Q: The site holds the target's only tryptophan, among helical leucines and flanked by strands. The target is a bacterial RNA 3'-terminal phosphate cyclase, possibly just one domain.

Target sequence: MRKDLIELDGSEGGGQILRSALSLSMTSGQPLRIRNIRGRRSRPGLLRQHLTAVRAAAEICAAEVEGAELGSRELAFRPGAIRAGDYAFAIGSAGSCSLVLQTLLPALLAANGESRVRISGGTHNPLAPPADFLRDSWLPLLRRMGAEAVSYTHL

Starting minibinder: QDDDDKDSLLFVYFPDNDVYVFILKKGSNIYVYIENTEEFLEDPEDEEDFISVAKEKMSELIKKQ

Folding the sequences together gives this model.
């Protein structure tokens, strides 16, 4: 039975609309179409960080994807079942880490089974996360997604 | 002493999903482990033991690098 299409106009939004739409599509199983991606930005369309999130989402749910290219202003995303498992994603910045987390975590929380995700910035990255990145950047995001902090420690 | 070189571990719980997430920052890498573990649910006051278990599970993920 075919699920209803999620259609969005991305002209007024930034990357947040993409993150939310991908997460909703994966968790609901509904196909997604976004038009006019980042249409009001000085550089419209998908940037590298957005492509990383789209490709990561496609991998964990075996999605069919159209328009996953730099600068594309349209994206179609048809998810399959979310698959818990081990994943590794190479990324170049702390901002891209957070985008991937926000995109994938709602889906992986809903998946059956345990998941392990490695997010790497490569061997040398001038944008490497700062020492308290998890406390200062990720914990507030996780709390907005419904998490309760249990502990934070330096090792 | 420079704290920028220290690893950090963030442990969170998602009550709506009943799922625990361990997140390890090690240098420029972040490891996320999503698991519902019965050991934590049986003894929530043993957070140091839980952290030790998370470190061992994360070390397996690191070795697959």
């Amino acid at each position: 039975m075919r699920k209803d299409l999620i259609e969005l106009d991305g002209s007024e939004g930034g990357g947040q609309i993409l993150r939310s739409a991908l997460s909703l599509s994966m968790t609901s199983g509904q196909p997604l179409r976004i038009r006019n991606i980042r249409g009001r930005r000085s550089r419209p369309g998908l940037l590298r960080q957005h492509l990383t999130a789209v490709r990561a989402a496609a991998e964990i749910c075996a999605a069919e994807v159209e328009g996953a290219e730099l600068g594309s202003r349209e994206l179609a995303f048809r998810p399959g079942a979310i698959r818990a498992g081990d994943y590794a994603f190479a990324i170049g910045s702390a901002g891209s880490c957070s985008l991937v987390l926000q995109t994938l975590l709602p889906a992986l929380l809903a998946a059956n089974g345990e998941s392990r995700v490695r997010i790497s910035g490569g061997t040398h990255n001038p944008l490497a996360p700062p020492a308290d990145f998890l406390r200062d950047s990720w914990l507030p995001l996780l709390r907005r997604m419904g998490a309760e902090a249990v502990s934070y420690t330096h090792l | 002493q420079d704290d920028d070189d220290k690893d950090s571990l963030l442990f969170v719980y998602f009550p709506d999903n009943d799922v625990y997430v361990f997140i390890l920052k090690k240098g420029s890498n972040i490891y996320v482990y999503i698991e519902n573990t019965e050991e934590f649910l049986e003894d929530p006051e043993d957070e140091e033991d839980f952290i030790s278990v998370a470190k061992e599970k994360m070390s397996e993920l690191i070795k697959k690098q």

How are mutations judged?

A: Every structure is modeled, and every verdict on binding is a prediction from that model, not a measurement. Each step mutates the binder and is compared with the parent sequence, the best design so far. Initially, the binder's first and third strands pair with target strands.

Q: What comes of the strand mutations L10→V, V21→I, V32→Y and I34→L?

A: A predicted loss, so they are dropped. In the parent sequence, L10 rests on target L134, L139 and Y152, V32 on W138, and I34 on L105 and L108. The variant cannot be placed reliably. Tyrosine may be too bulky, but no mutation is isolated.

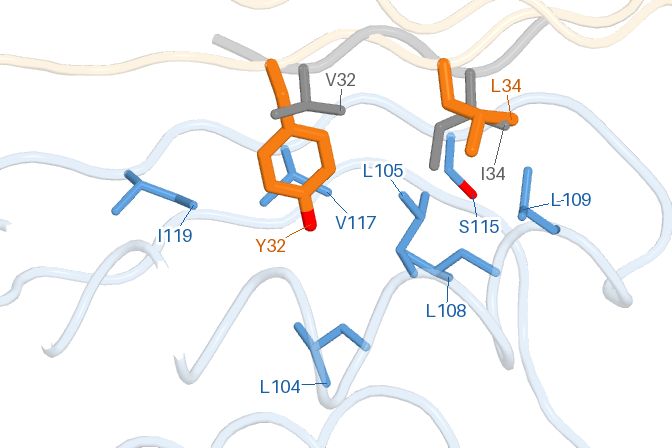
V32→Y and I34→L are overlaid on the earlier pose near target L105, L108 and V117, with old side chains gray, new ones orange and target residues blue. Each close-up shows one of several predicted models, with close polar atoms joined by dashes; some don't hold up in repeat predictions, and the text doesn't count them.

Q: And P15→Y, in a loop?

A: It is predicted to weaken binding greatly. Proline lies against target E148, while the variant has no dependable pose. Proline's rigidity may shape the turn after the first strand.

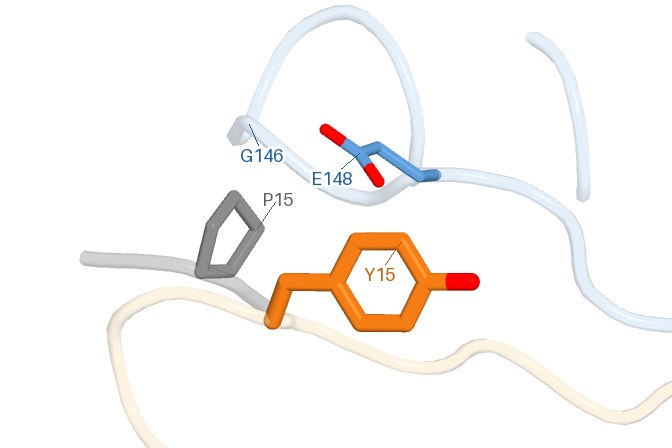
P15→Y is overlaid on the earlier pose beside target G146 and E148.

Q: What about F14→G in the first strand, with E47→A in the helix?

A: The pair is far inferior by the score. F14 covers target L105, L109 and M145 through A147, whereas E47 has no steady partner. The new placement is uncertain, but stripping the ring from that hydrophobic patch is the likelier cause.

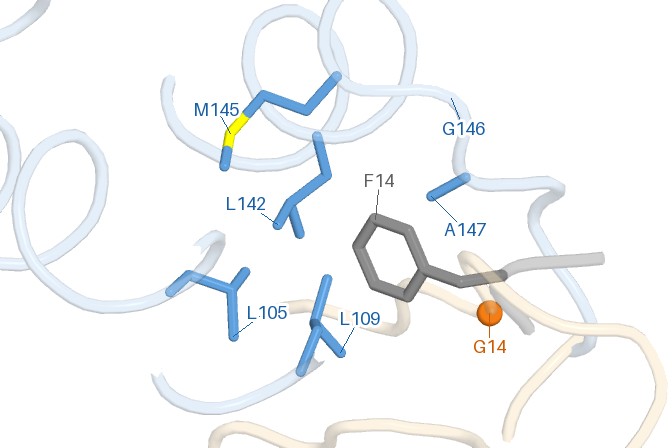
F14→G is overlaid on the earlier pose among target L105, L109 and M145.

Q: How does V19→K, in the second strand, fare?

A: It is predicted to bind better and joins the parent sequence. Lysine keeps valine's packing on target L109 and adds a hydrogen bond to the backbone of G113. Its long nonpolar stem and charged tip seem to suit the patch's rim.

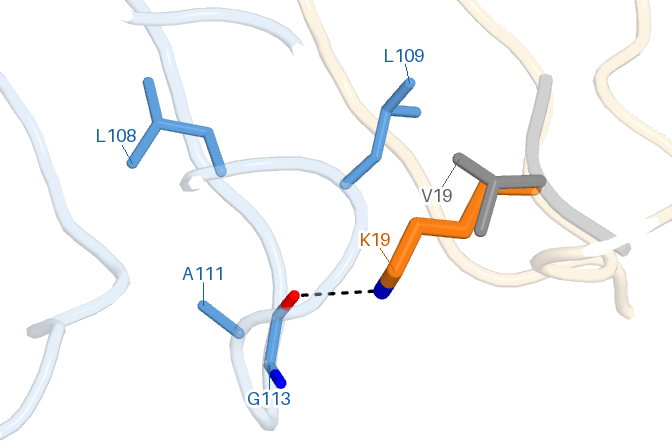
V19→K appears with target L109, A111 and G113.

Q: What of S28→G in a loop, I30→L and Y33→I in the third strand, and helical L61→F?

A: A predicted gain, and all are carried forward. L30 meets target C97, S98 and L101, where isoleucine meets T123, F133 and W138. F61 lies across target R116 through R118, while leucine only grazes R116. G28 keeps the backbone bond to target G121, and I33 the contact with R116. Better packing is plausible, though the credit cannot be divided.

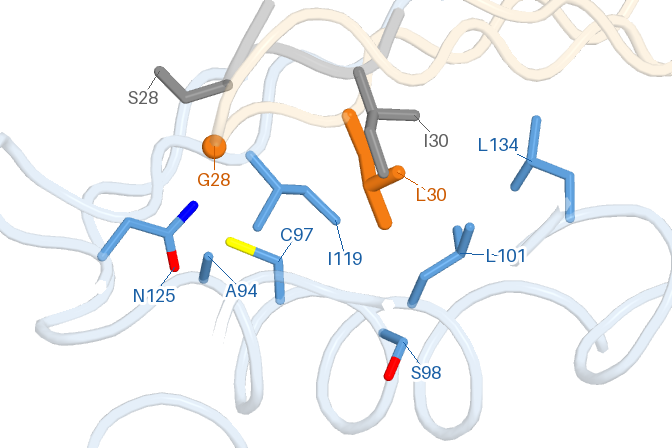
I30→L and S28→G appear with target C97, S98, L101 and I119.

Q: And V12→W and F14→V in the first strand, with E47→S and terminal Q65→L?

A: That variant is predicted to bind worse. W12 reaches target L105, but V14 retains only L109 among the ring's partners. Hydrogen bonds from E47 to target S151 and from Q65 to target R118 also vanish. Bulk at position 12 apparently cannot compensate.

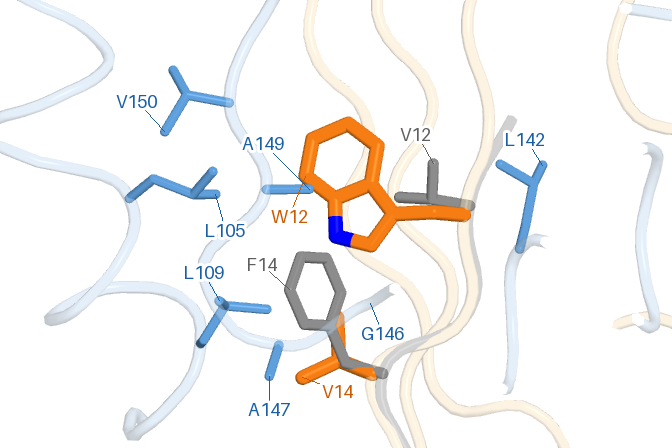
V12→W and F14→V appear near target L105, L109 and L142, with the old binder overlaid on the new pose.

Q: What do the strand mutations F11→Y and Y31→E do?

A: They bring a large predicted loss. Both positions keep their partners, target S151 and R118, so direct contacts explain little. Elsewhere, binder E47 loses its bond to target S151, and binder K64 approaches the similarly charged target R116, which may contribute.

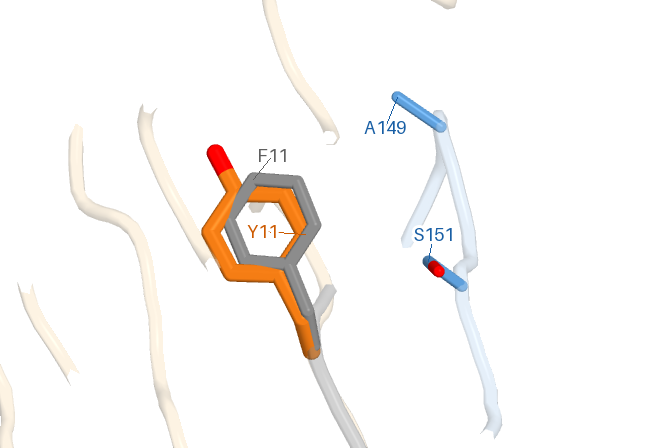
F11→Y appears beside target A149 and S151.

Q: How about V32→Q in the third strand, with E47→I?

A: Binding is predicted to weaken sharply. V32 touches target L101 and pairs with V117, while E47 bonds to S151. No trustworthy pose emerges for the variant. Burying a polar amide could be costly, as could losing the glutamate's bond.

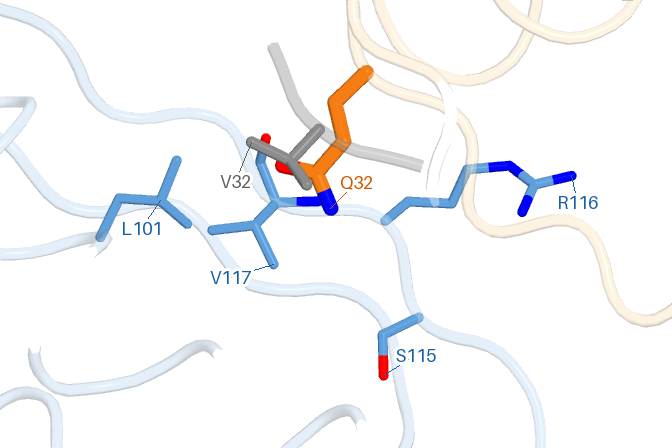
V32→Q is overlaid on the earlier pose near target L101 and V117.

Q: And Y31→D alone?

A: It is inferior by the score. Aspartate trades tyrosine's packing on target R118 for a salt bridge with R116. Both variants with an acid here lose ground, suggesting that a ring against arginine is worth more than an opposite charge.

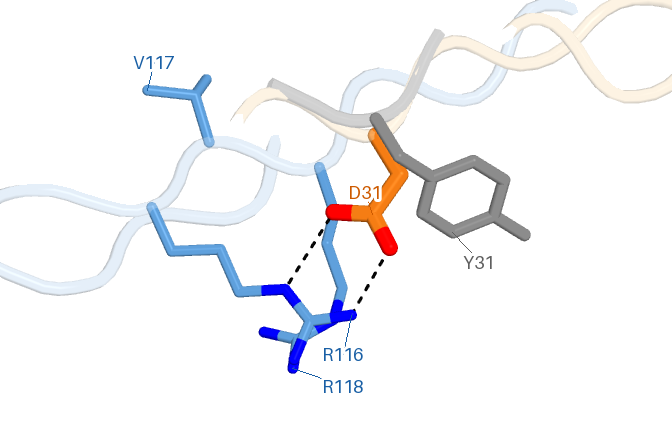
Y31→D appears beside target R116 and R118.

Q: What happens with L30→P in the same strand?

A: It is predicted to bind far worse. Leucine nestles against target C97, S98 and L101 and pairs with the backbone of I119; the variant's placement is unresolved. Proline lacks an amide hydrogen and probably disrupts the strand pairing.

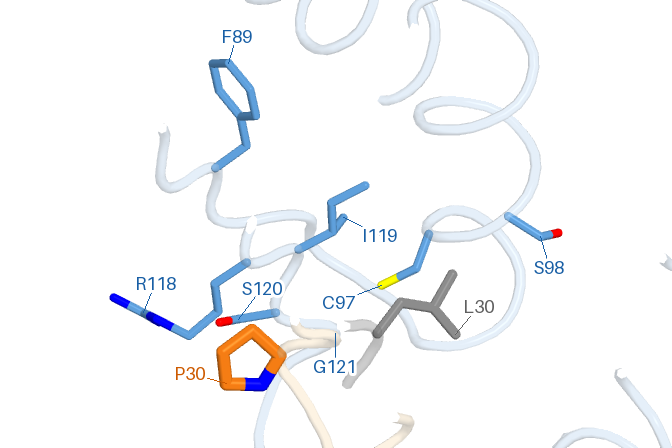
L30→P is overlaid on the earlier pose near target C97, S98 and I119.

Q: What about E35→K in the third strand and E39→H in the following loop?

A: Predicted binding is essentially unchanged, and the parent sequence stays. Both glutamates sit near the negative target E114. K35 forms a salt bridge with it and H39 a hydrogen bond, but E35's bridge to target R116 disappears, perhaps offsetting them.

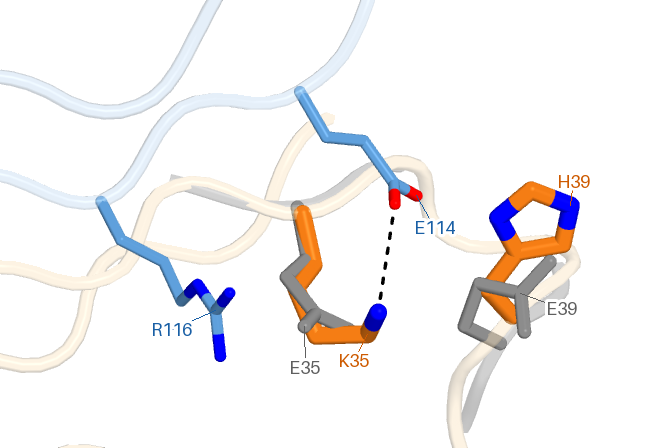
E35→K and E39→H appear with target E114 and R116.

Q: And E35→I with helical K64→S?

A: Together they are predicted to strengthen binding, and both are kept. I35 leans on target E114 without the charge conflict, while position 64 only brushes the target before and after. Relieved repulsion may help, but the previous step suggests it is not enough by itself.

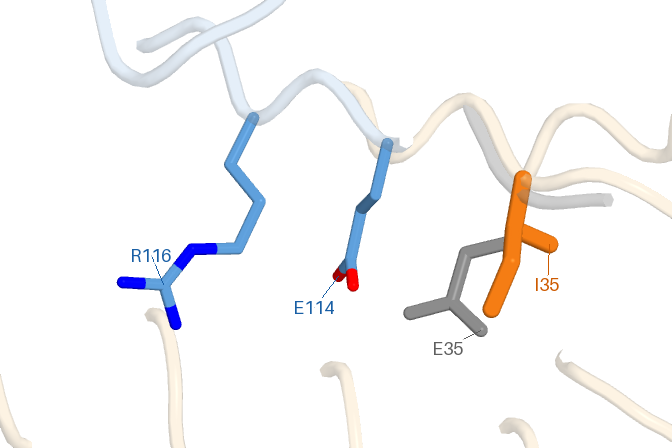
E35→I appears with target E114 and R116.

Q: What follows from D4→E and D7→R in the opening loop, with L24→K and I34→V in the strands?

A: The score is about level, so none is adopted. R7 loses the backbone bond to target L155, K24 gives up packing there, and E4 scarcely reaches the target. V34 still pairs with target S115 and touches L108, exchanging L105 for L109. These changes seem tolerable together.

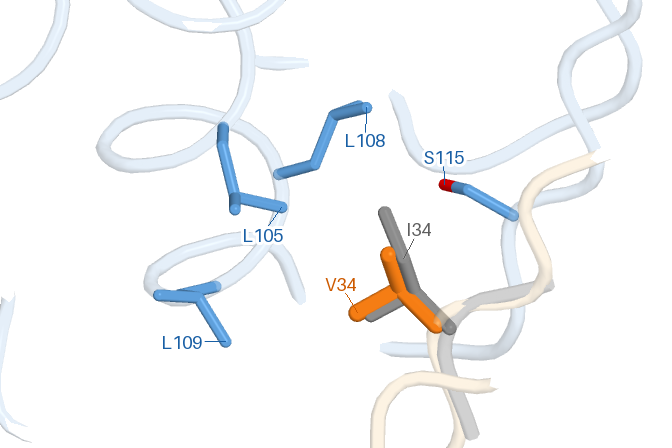
I34→V appears among target L105, L108, L109 and S115.

Q: How do I35→R and helical I51→Y fare?

A: They give a predicted loss. R35 forms a salt bridge with target E114, and Y51 settles more fully onto T153. However, binder V21 and L24 leave target L105 and L155, which may outweigh the additions.

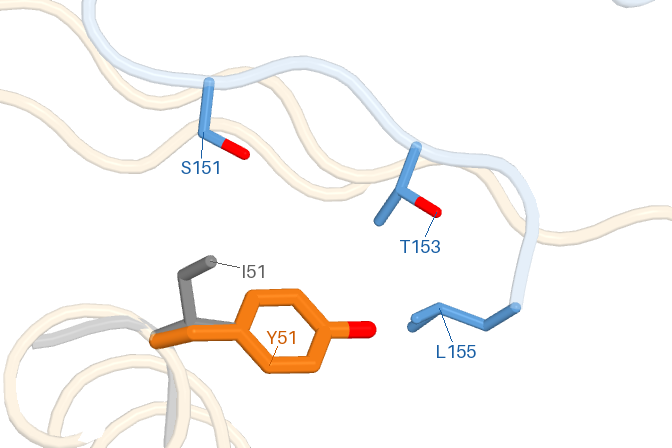
I51→Y appears near target S151, T153 and L155.

Q: What about F11→Q with K19→L?

A: The combination is predicted to bind worse. The binder sits differently: Q11 pairs with target S115 and V117 instead of S151, and L19 meets F133, away from lysine's bonds to the backbone around L109. Those bonds may help fix the orientation, though either mutation could be responsible.

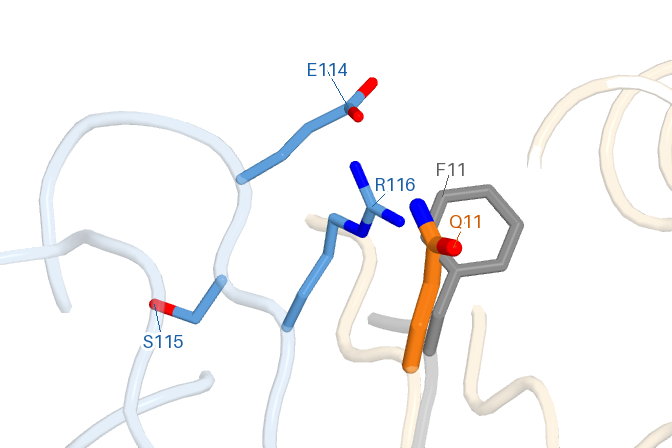
F11→Q appears near target E114, S115 and R116, with the old binder overlaid on the new pose.

Q: And F11→L with V12→L?

A: This pair is superior by the score and enters the parent sequence. L11 keeps target S151 and adds a backbone bond to V150. L12 extends from target A147 to L142 and A149, while the binder's helix gains packing on V150 and S151. The leucines may let the strand seat more snugly.

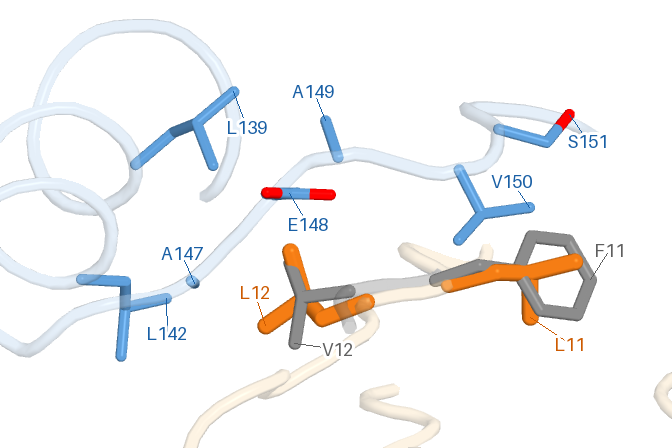
V12→L and F11→L appear with target L142, A149, V150 and S151.

Q: What do Y13→R, in the first strand, and I34→V do?

A: Predicted binding stays about the same, and neither is kept. R13 preserves the backbone bond to target E148, which may matter more than the side chain. V34 retains target L108 and the S115 pairing but loses L105.

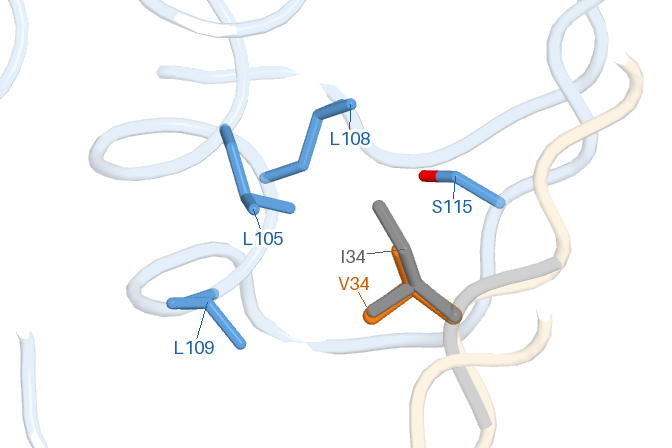
I34→V appears with target L105, L108 and S115.

Q: Which design is best overall?

A: The one carrying F11→L, V12→L, V19→K, S28→G, I30→L, Y33→I, E35→I, L61→F and K64→S. It is predicted to bind far better than the start, with a confidently modeled interface.

Final sequence: QDDDDKDSLLLLYFPDNDKYVFILKKGGNLYVIIINTEEFLEDPEDEEDFISVAKEKMSEFIKSQ

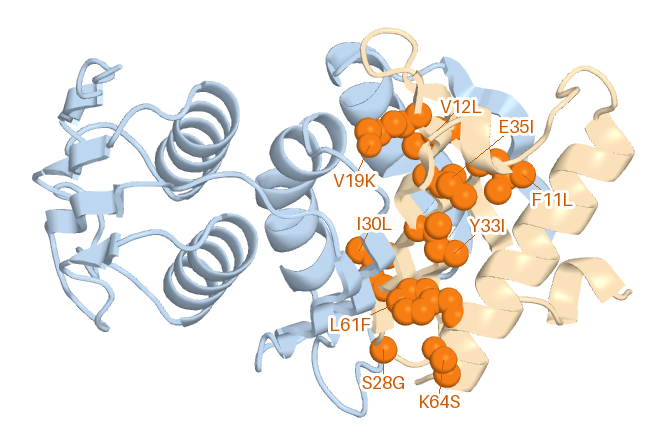
The final complex shows the target in pale blue and the binder in pale orange, with side chains that differ from the start as orange spheres.

Q: What does this target want from a binder?

A: The predictions favor backbone pairing along two edges: binder residues 7 to 13 with target E148 to L155, and 28 to 34 with target S115 to G121. Between them, they favor hydrophobic side chains against the target's helices: leucine at binder positions 10, 12 and 30, phenylalanine at 14, valine at 32, and isoleucine or valine at 34. Binder I23 and L30 cover the tryptophan, target W138.

Around that core, the favored binder has leucine at 11, proline at 15, lysine at 19 to reach the target backbone, aromatic rings at 31 and 61 against the arginines, and uncharged isoleucine at 35. The predictions discourage proline within a paired strand and acids at 31 and, less certainly, shrinking F14 or making position 32 bulky or polar. New salt bridges to target E114 or R116 bring no predicted gain in any variant that has them.